# Substitutions in a nanobody against a DUF6318 protein

The target was a DUF6318 domain-containing protein from Micrococcaceae.

Target sequence: MLPEVAKTETKEGLEAFARYWYSTLSYAYETGDMGPLEAISGPACASCAKVRTEVTDWHAEGRWLAGGKMVVEGVHSDFIETGPREYQAIVQVYQDTVDYHLPDGTIKGSVPRKPAMGDIVVAEFAGGGWKAKTVEHLVQ

Starting nanobody, numbered sequentially along the chain: EVQLVESGGGLVQPGRSLTLSCAASGFTISNAFLGWYRQAPGKQRELVAAIIGKDAIEADSVKGRFTISRDNAKNSIYLQMNSLRPEDTALYYCAAYDLETKEQYWGQGTQVTVSS

Predicted starting complex, target first:
């Protein structure tokens, strides 16, 4: 659920939006529903396209993903405009174990929890809300 | 050819300080997402700190003790490590992500050992 502060063009708003973005990513992994994530992400978000491919492939034909919760350990932005109403936040985040299930419920494979990594969320404020233009990872 | 070369590691006593340096060549760090990672024996590589432009973050385990910085004129990234503890013992890597080319680069690592 989008917190009220995330509807403001402020440091606190951007930081809250960044946390919310990762919650919609967690939802996509858990449910296969890309709708919430895509509603708050722009067309140039390459990380979103990668997630769509993985989520779509595995939530098809009776298969599903379990786990994969994104855990945000920290968010920081100095709230410096990097373009017209565009700002960036650095996020320290990790993804919990992802289990890949076959239609009979057996686990085909598992990707274990990774240590926290550094991401950059670039977002634009328009129409009373944020959209993530890109999400880049320091490492893949 | 892009290279990241770390230096400044070594053996130090607990409570002391070290400054790690990472000299970049073959690309300009001013438009890059930069960071320091470390890997202790038997553990996974973990983020220590990251910086882009003026925005920086340090991992909770080192917050208040370590500071990432950059010097665009020297094309170099730094990690100031204060109040070192034995659990900071690790191989420290510099990492870069070039936002224009979308290429990732890693250094070879510099060993930091904190021991009495």
């Amino acid at each position: 659920m989008l917190p009220e502060v995330a509807k403001t063009e402020t440091k606190e708003g951007l930081e809250a939006f960044a946390r919310y973005w990762y919650s919609t990513l967690s939802y996509a992994y858990e449910t296969g529903d890309m709708g919430p994530l895509e509603a708050i992400s722009g067309p140039a978000c390459a990380s979103c396209a990668k997630v769509r491919t993985e989520v779509t492939d595995w939530h098809a034909e009776g298969r599903w993903l379990a786990g994969g919760k994104m855990v945000v350990e920290g968010v920081h932005s100095d709230f410096i405009e990097t373009g017209p109403r565009e700002y960036q936040a650095i996020v320290q985040v990790y993804q919990d174990t992802v289990d890949y299930h076959l239609p009979d419920g057996t686990i085909k494979g598992s990707v274990p929890r990774k240590p926290a990594m550094g991401d950059i969320v670039v977002a634009e404020f328009a129409g009373g809300g944020w959209k993530a233009k890109t999400v880049e990872h320091l490492v893949q | 050819e892009v290279q990241l070369v770390e230096s400044g590691g070594g053996l130090v006593q607990p409570g002391r300080s070290l400054t790690l340096s990472c000299a970049a060549s073959g690309f300009t760090i001013s438009n890059a997402f930069l960071g320091w990672y470390r890997q202790a024996p038997g553990k996974q590589r973990e983020l220590v700190a990251a910086i882009i432009g003026k925005d920086a973050i340090e991992a909770d385990s080192v917050k208040g003790r370590f500071t990432i910085s950059r010097d665009n004129a020297k094309n170099s990234i730094y990690l100031q490590m204060n109040s070192l503890r034995p659990e900071d013992t690790a191989l420290y890597y510099c990492a870069a992500y070039d936002l224009e080319t979308k290429e990732q680069y890693w250094g070879q690592g510099t060993q930091v050992t904190v021991s009495s």

All structures and binding effects here were computed rather than measured, so experiments might disagree.

## F33P/A59L

F33P/A59L was a large predicted loss for binding, and the starting design remained the baseline. Phe33 in CDR1 had rested against target Gly118, Asp119, Ile120, His137 and Leu138, while Ala59 in CDR2 only grazed target Gln92. The mutant could not be placed reliably. Proline may have stripped away packing and distorted the backbone, although neither substitution was tested alone.

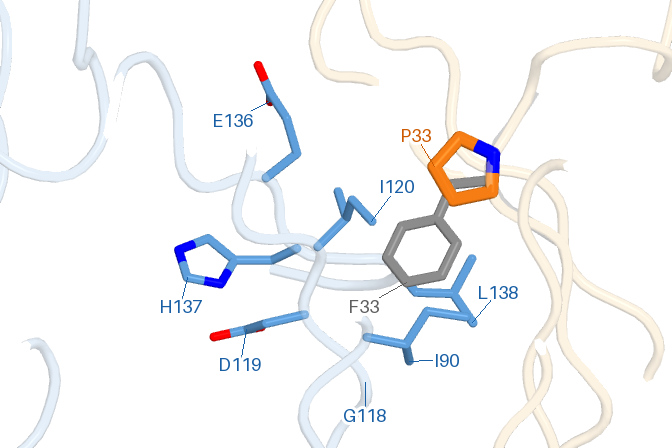
F33P laid onto the baseline pose near target Gly118, Ile120 and Leu138, with the old side chain gray, the new one orange and target residues blue. These views use one predicted model apiece and draw its polar contacts as dashes; the discussion ignores those that don't recur across predictions.

## I51V/I57V

Given I51V/I57V, the model expected greatly diminished binding, and the pair was dropped. In CDR2, Ile57 had covered target Gly74, Val75 and Ile90, whereas Ile51 scarcely reached target Ile90. Valine is one carbon shorter and might have loosened the packing, but no dependable complex emerged to explain so large an effect.

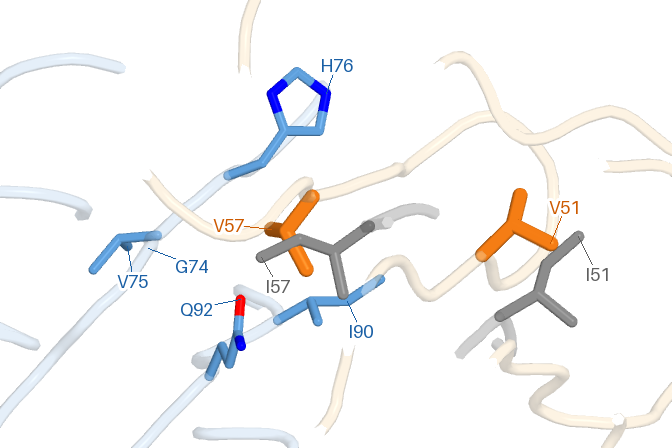
I51V/I57V near target Gly74, Val75 and Ile90.

## Y97R

Against the baseline, Y97R was predicted to bind better, and it was carried forward. Tyr97 in CDR3 had hydrogen-bonded to target Glu136. Arginine formed a salt bridge there, added a hydrogen bond to the backbone of target His137 and kept the packing on target Leu138. Its long, positively charged side chain probably suited this mix of acidic and nonpolar surface.

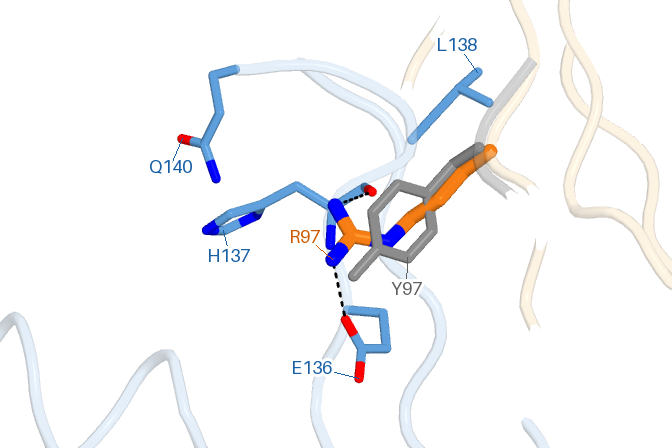
Y97R beside target Glu136, His137 and Leu138.

## I52F

I52F was roughly binding-neutral in the model and was set aside. Ile52 in CDR2 had touched target Ile90 and Ile120. Phenylalanine kept the latter and traded the former for packing and a backbone hydrogen bond with target Gln88. Binder Asp55 meanwhile lost its packing on target Ser77 and Asp78, so gains and losses may have cancelled.

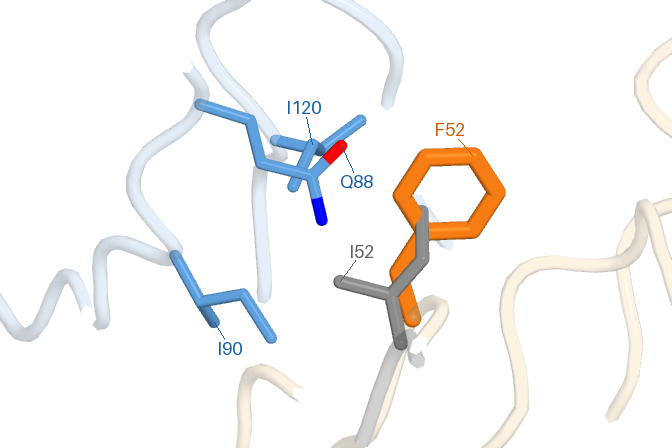
I52F among target Gln88, Ile90 and Ile120.

## G35S/A95R

With G35S/A95R, expected binding fell sharply, and the baseline stood. Gly35 in CDR1 had brushed target Leu138, and Ala95 in CDR3 had brushed target Leu138 and Val139. No convincing placement was found for the mutant. Larger, more polar side chains plausibly fitted poorly beside this hydrophobic pair, but either substitution could have been responsible.

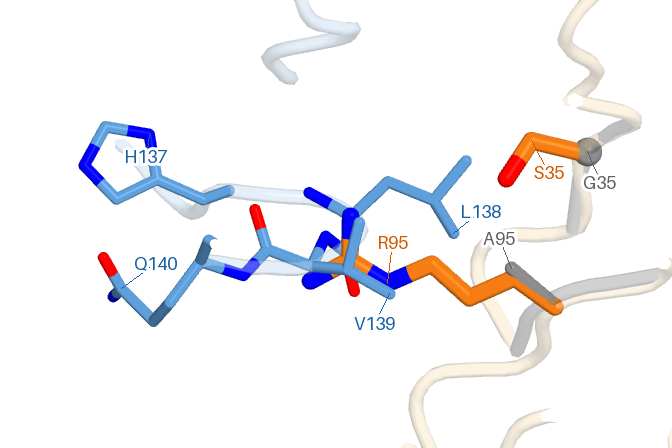
G35S/A95R laid onto the baseline pose near target Leu138 and Val139.

## E58L/R97Q

Compared with the baseline, E58L/R97Q was computed to be far worse and was not kept. CDR2 position 58 made only marginal contact with target Gln92, before and after. Binder Gln97 retained the contacts with target His137 and Leu138 but lacked the salt bridge to target Glu136, and binder Phe33 lost contact with target Ile90. The missing positive charge may have contributed, though the pair did not isolate it.

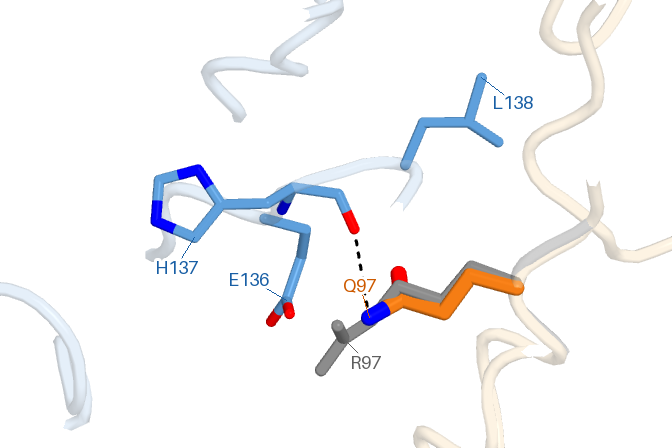
R97Q beside target Glu136, His137 and Leu138.

## F33L/K54R

F33L/K54R was a predicted gain for binding and became the baseline. Binder Leu33 gave up target Ile90 and Gly118 but still lay against target Asp119, Ile120, His137 and Leu138. In CDR2, Arg54 preserved lysine's packing on target Ile80 and added a salt bridge to target Asp78. Either substitution might have helped.

Elsewhere, binder Ala95 settled onto target Leu138. Binder Arg97 gained packing on target His137 and lost its bridge to target Glu136, suggesting that this charge pair was dispensable.

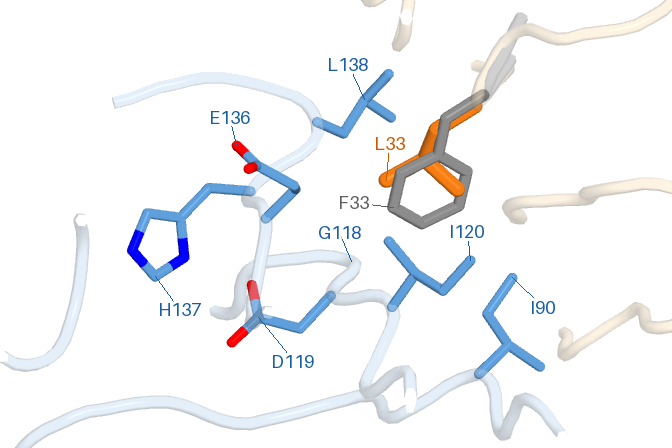
F33L against target Asp119, Ile120, His137 and Leu138.

## D55T/Q104R

Given D55T/Q104R, the model expected essentially unaltered binding, so neither was adopted. Asp55 in CDR2 had sat near the like-charged target Asp78. Threonine removed that repulsion and hydrogen-bonded to the same residue, but lost a bond to target Gln88. At CDR3 position 104, arginine swapped a hydrogen bond to the backbone of target Gln140 for bonds to the backbones of target His137 and Leu138. Even with binder Arg97's salt bridge restored, these exchanges apparently balanced out.

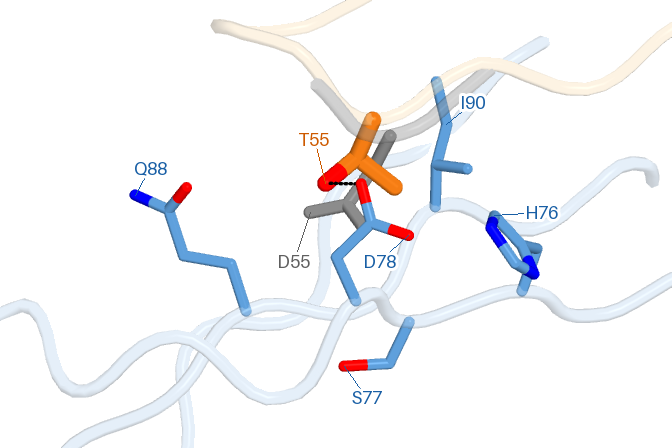
D55T near target His76, Asp78 and Gln88.

## L33P/I52L

Relative to the baseline, L33P/I52L was predicted to be much worse and was discarded. Binder Leu33 and Ile52 had both leaned on target Ile120, and the mutant had no trustworthy bound arrangement. Both mutants containing Pro33 had now fared badly, which cast suspicion on proline's rigid ring and missing backbone NH, although each carried a second substitution.

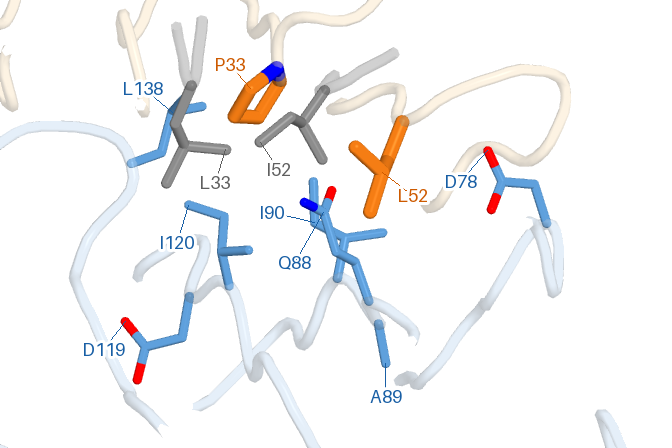
L33P/I52L near target Ile90, Ile120 and Leu138.

## R54Q

R54Q was about neutral for predicted binding, and the baseline kept arginine. Binder Gln54 only skimmed target Asp78 and Ile80, giving up both the salt bridge and the packing. Those contacts therefore seemed to be worth little, hinting that F33L had mattered more in the earlier pair.

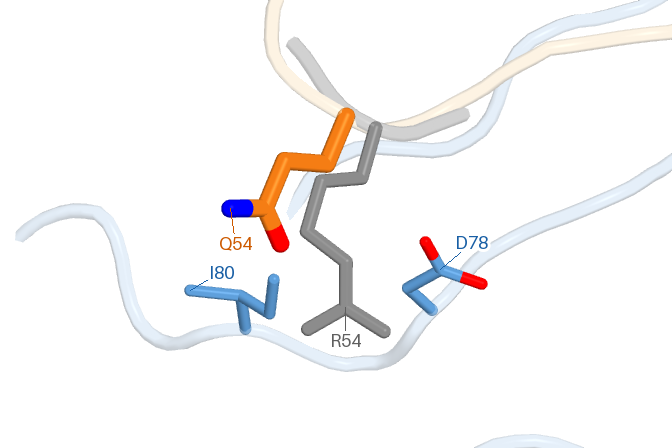
R54Q beside target Asp78 and Ile80.

## I52F on the Leu33/Arg54 baseline

With I52F this time, expected binding improved, and the substitution joined the baseline. Binder Ile52 had been packing only on target Ile120, and the larger ring reached target Gln88 as well, although binder Asp55 lost contact with target Ser77. Unlike before, position 52 had no contact with target Ile90 to surrender, which may explain why the same substitution fared differently among new neighbours.

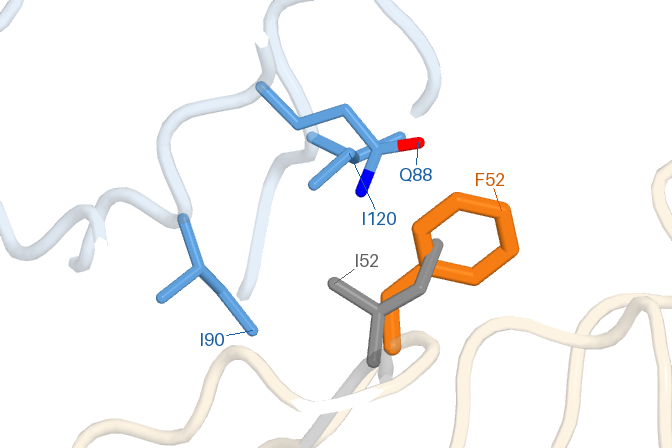
I52F with target Gln88, Ile90 and Ile120.

## A96R

Set against the baseline, A96R was modelled as far worse and was rejected. CDR3 position 96 hardly met target Leu138 with either side chain, so the damage looked indirect. Binder Leu33 lost target Asp119 and His137, binder Ala95 lost target Leu138, and binder Asp60 came near the like-charged target Glu73. The bulky arginine may have shifted how the nanobody sat.

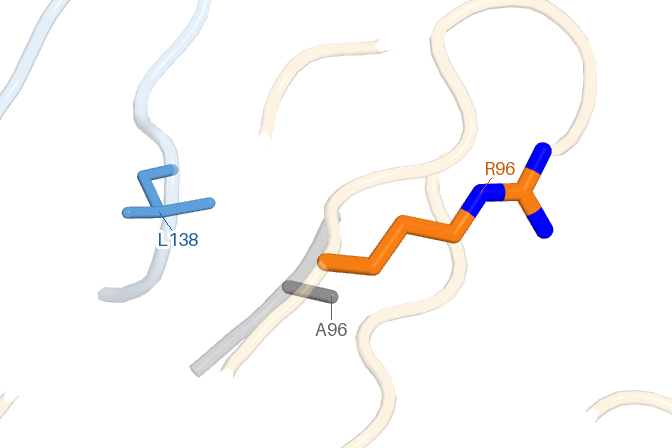
A96R near target Leu138.

## L99F

L99F was a loss for predicted binding, so leucine stayed. Leu99 in CDR3 had rested on target Glu136, and phenylalanine kept that contact while also reaching target Ile120. The contacts did not explain the decline.

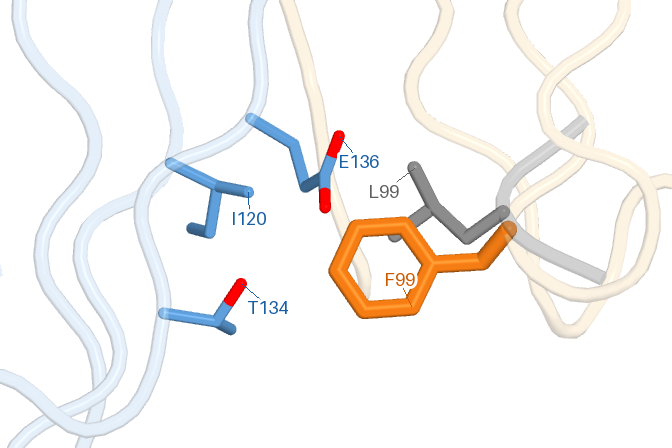
L99F near target Ile120, Thr134 and Glu136.

## A50L

Given A50L, the model expected much the same binding, and alanine was retained. Ala50 in CDR2 had touched target Ile90, and leucine extended to target Gly118 and Leu138. Other contacts shifted both ways, with binder Leu33 losing target His137 and binder Asp55 losing its hydrogen bond to target Gln88. The added bulk seemed to redistribute contacts without improving the fit.

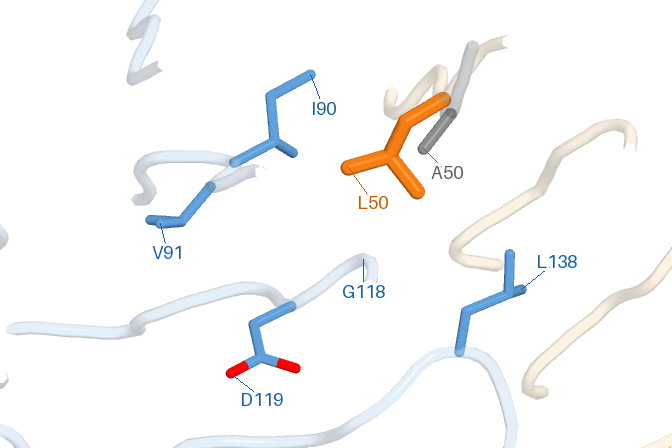
A50L among target Ile90, Gly118 and Leu138.

## L34R/I57H

Next to the baseline, L34R/I57H was predicted to bind far worse and was abandoned. CDR1 position 34 remained at the fringe of target Leu138. Binder His57 gained a hydrogen bond to target Gln92 but lost isoleucine's contact with target Val75. Histidine may have suited this nonpolar patch poorly, or arginine may have disturbed the nanobody's own fold.

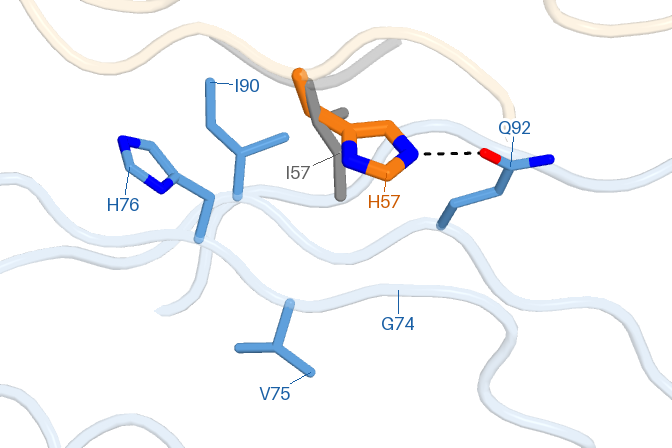
I57H near target Val75, Ile90 and Gln92.

## L99S

L99S was a computed loss for binding, and leucine again stayed. Binder Ser99 made no lasting contact, leaving target Glu136 without leucine's packing. Together with L99F, this suggested that the position preferred a medium-sized aliphatic side chain to either a small polar group or a rigid ring.

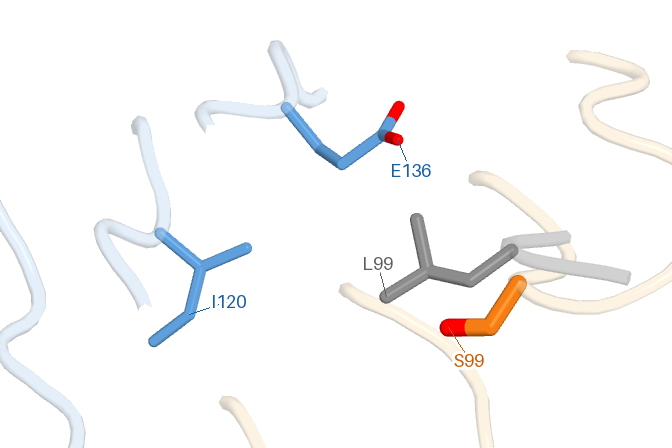
L99S near target Ile120 and Glu136.

## D55I/E58L

With D55I/E58L, the model expected improved binding, and both substitutions entered the baseline. Binder Ile55 gave up aspartate's hydrogen bonds but ended the repulsion with target Asp78, nestling against target His76, Asp78, Gln88, Ala89 and Ile90. Binder Ile57 also reached target Val91, while Leu58 remained peripheral.

Position 55 was thus the likelier contributor, though it was not isolated. Since the Thr55 mutant had removed the charge without a gain, hydrophobic packing probably mattered too.

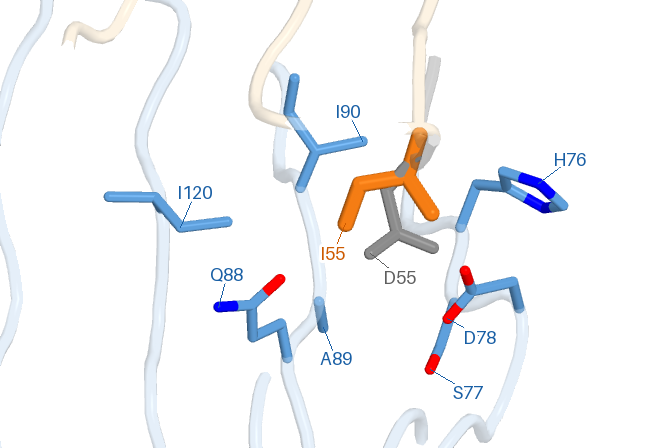
D55I among target His76, Asp78, Gln88, Ala89 and Ile90.

## L33F/I55S

Against the baseline, L33F/I55S was predicted to be far worse and was not carried forward. Binder Phe33 regained target Ile90 and Gly118, but binder Ser55 touched only target Ile90. Framework residues Tyr37 and Leu47 also lost their contacts with target Ala116. Shrinking position 55 plausibly hurt, although the larger ring at position 33 may have shared the blame.

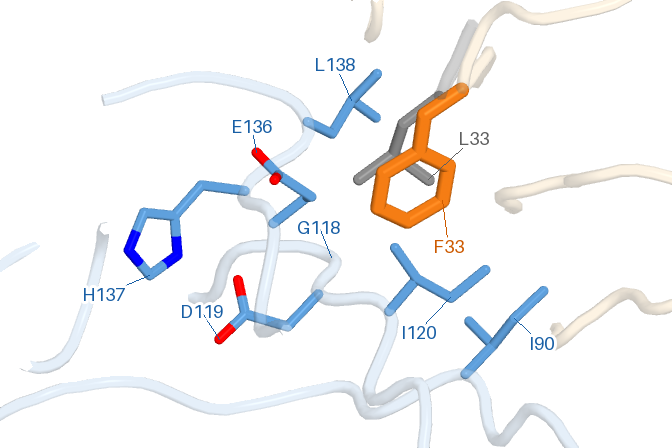
L33F against target Ile90, Gly118, Ile120 and Leu138.

## What this target wants from a binder

The best design carried F33L/I52F/K54R/D55I/E58L/Y97R. It was predicted to bind far better than the start, with a confidently modelled interface.

Final sequence: EVQLVESGGGLVQPGRSLTLSCAASGFTISNALLGWYRQAPGKQRELVAAIFGRIAILADSVKGRFTISRDNAKNSIYLQMNSLRPEDTALYYCAARDLETKEQYWGQGTQVTVSS

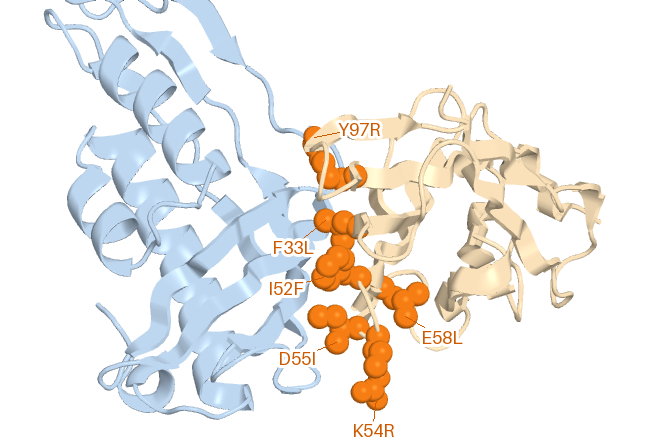
The whole final complex, with the target pale blue, the binder pale orange and side chains that differ from the start as orange spheres.

The predictions favored hydrophobic side chains over the target's strands around Ile90 and Ile120. On the binder, that meant leucine at 33, isoleucine at 55 and 57, and phenylalanine at 52 once Leu33 and Arg54 were present. Position 54 accepted arginine or glutamine.

Along target Glu136 to Val139, they favored binder Arg97 bonding to the target backbone, a medium-sized Leu99, and small residues at 35, 95 and 96. Binder Lys102 paired with target Glu136, while framework Tyr37, Gln44, Leu47 and Trp106 met the target's loops, but none of these five was varied.

The predictions disfavored arginine at binder position 96 and phenylalanine or serine at 99. On the weaker evidence of paired substitutions, they also argued against Pro33, Ser55, Arg95, Gln97, and valine or histidine at 57. Overall, they favored side chains that fitted their neighbours, and an extra contact or salt bridge did not by itself ensure better predicted binding.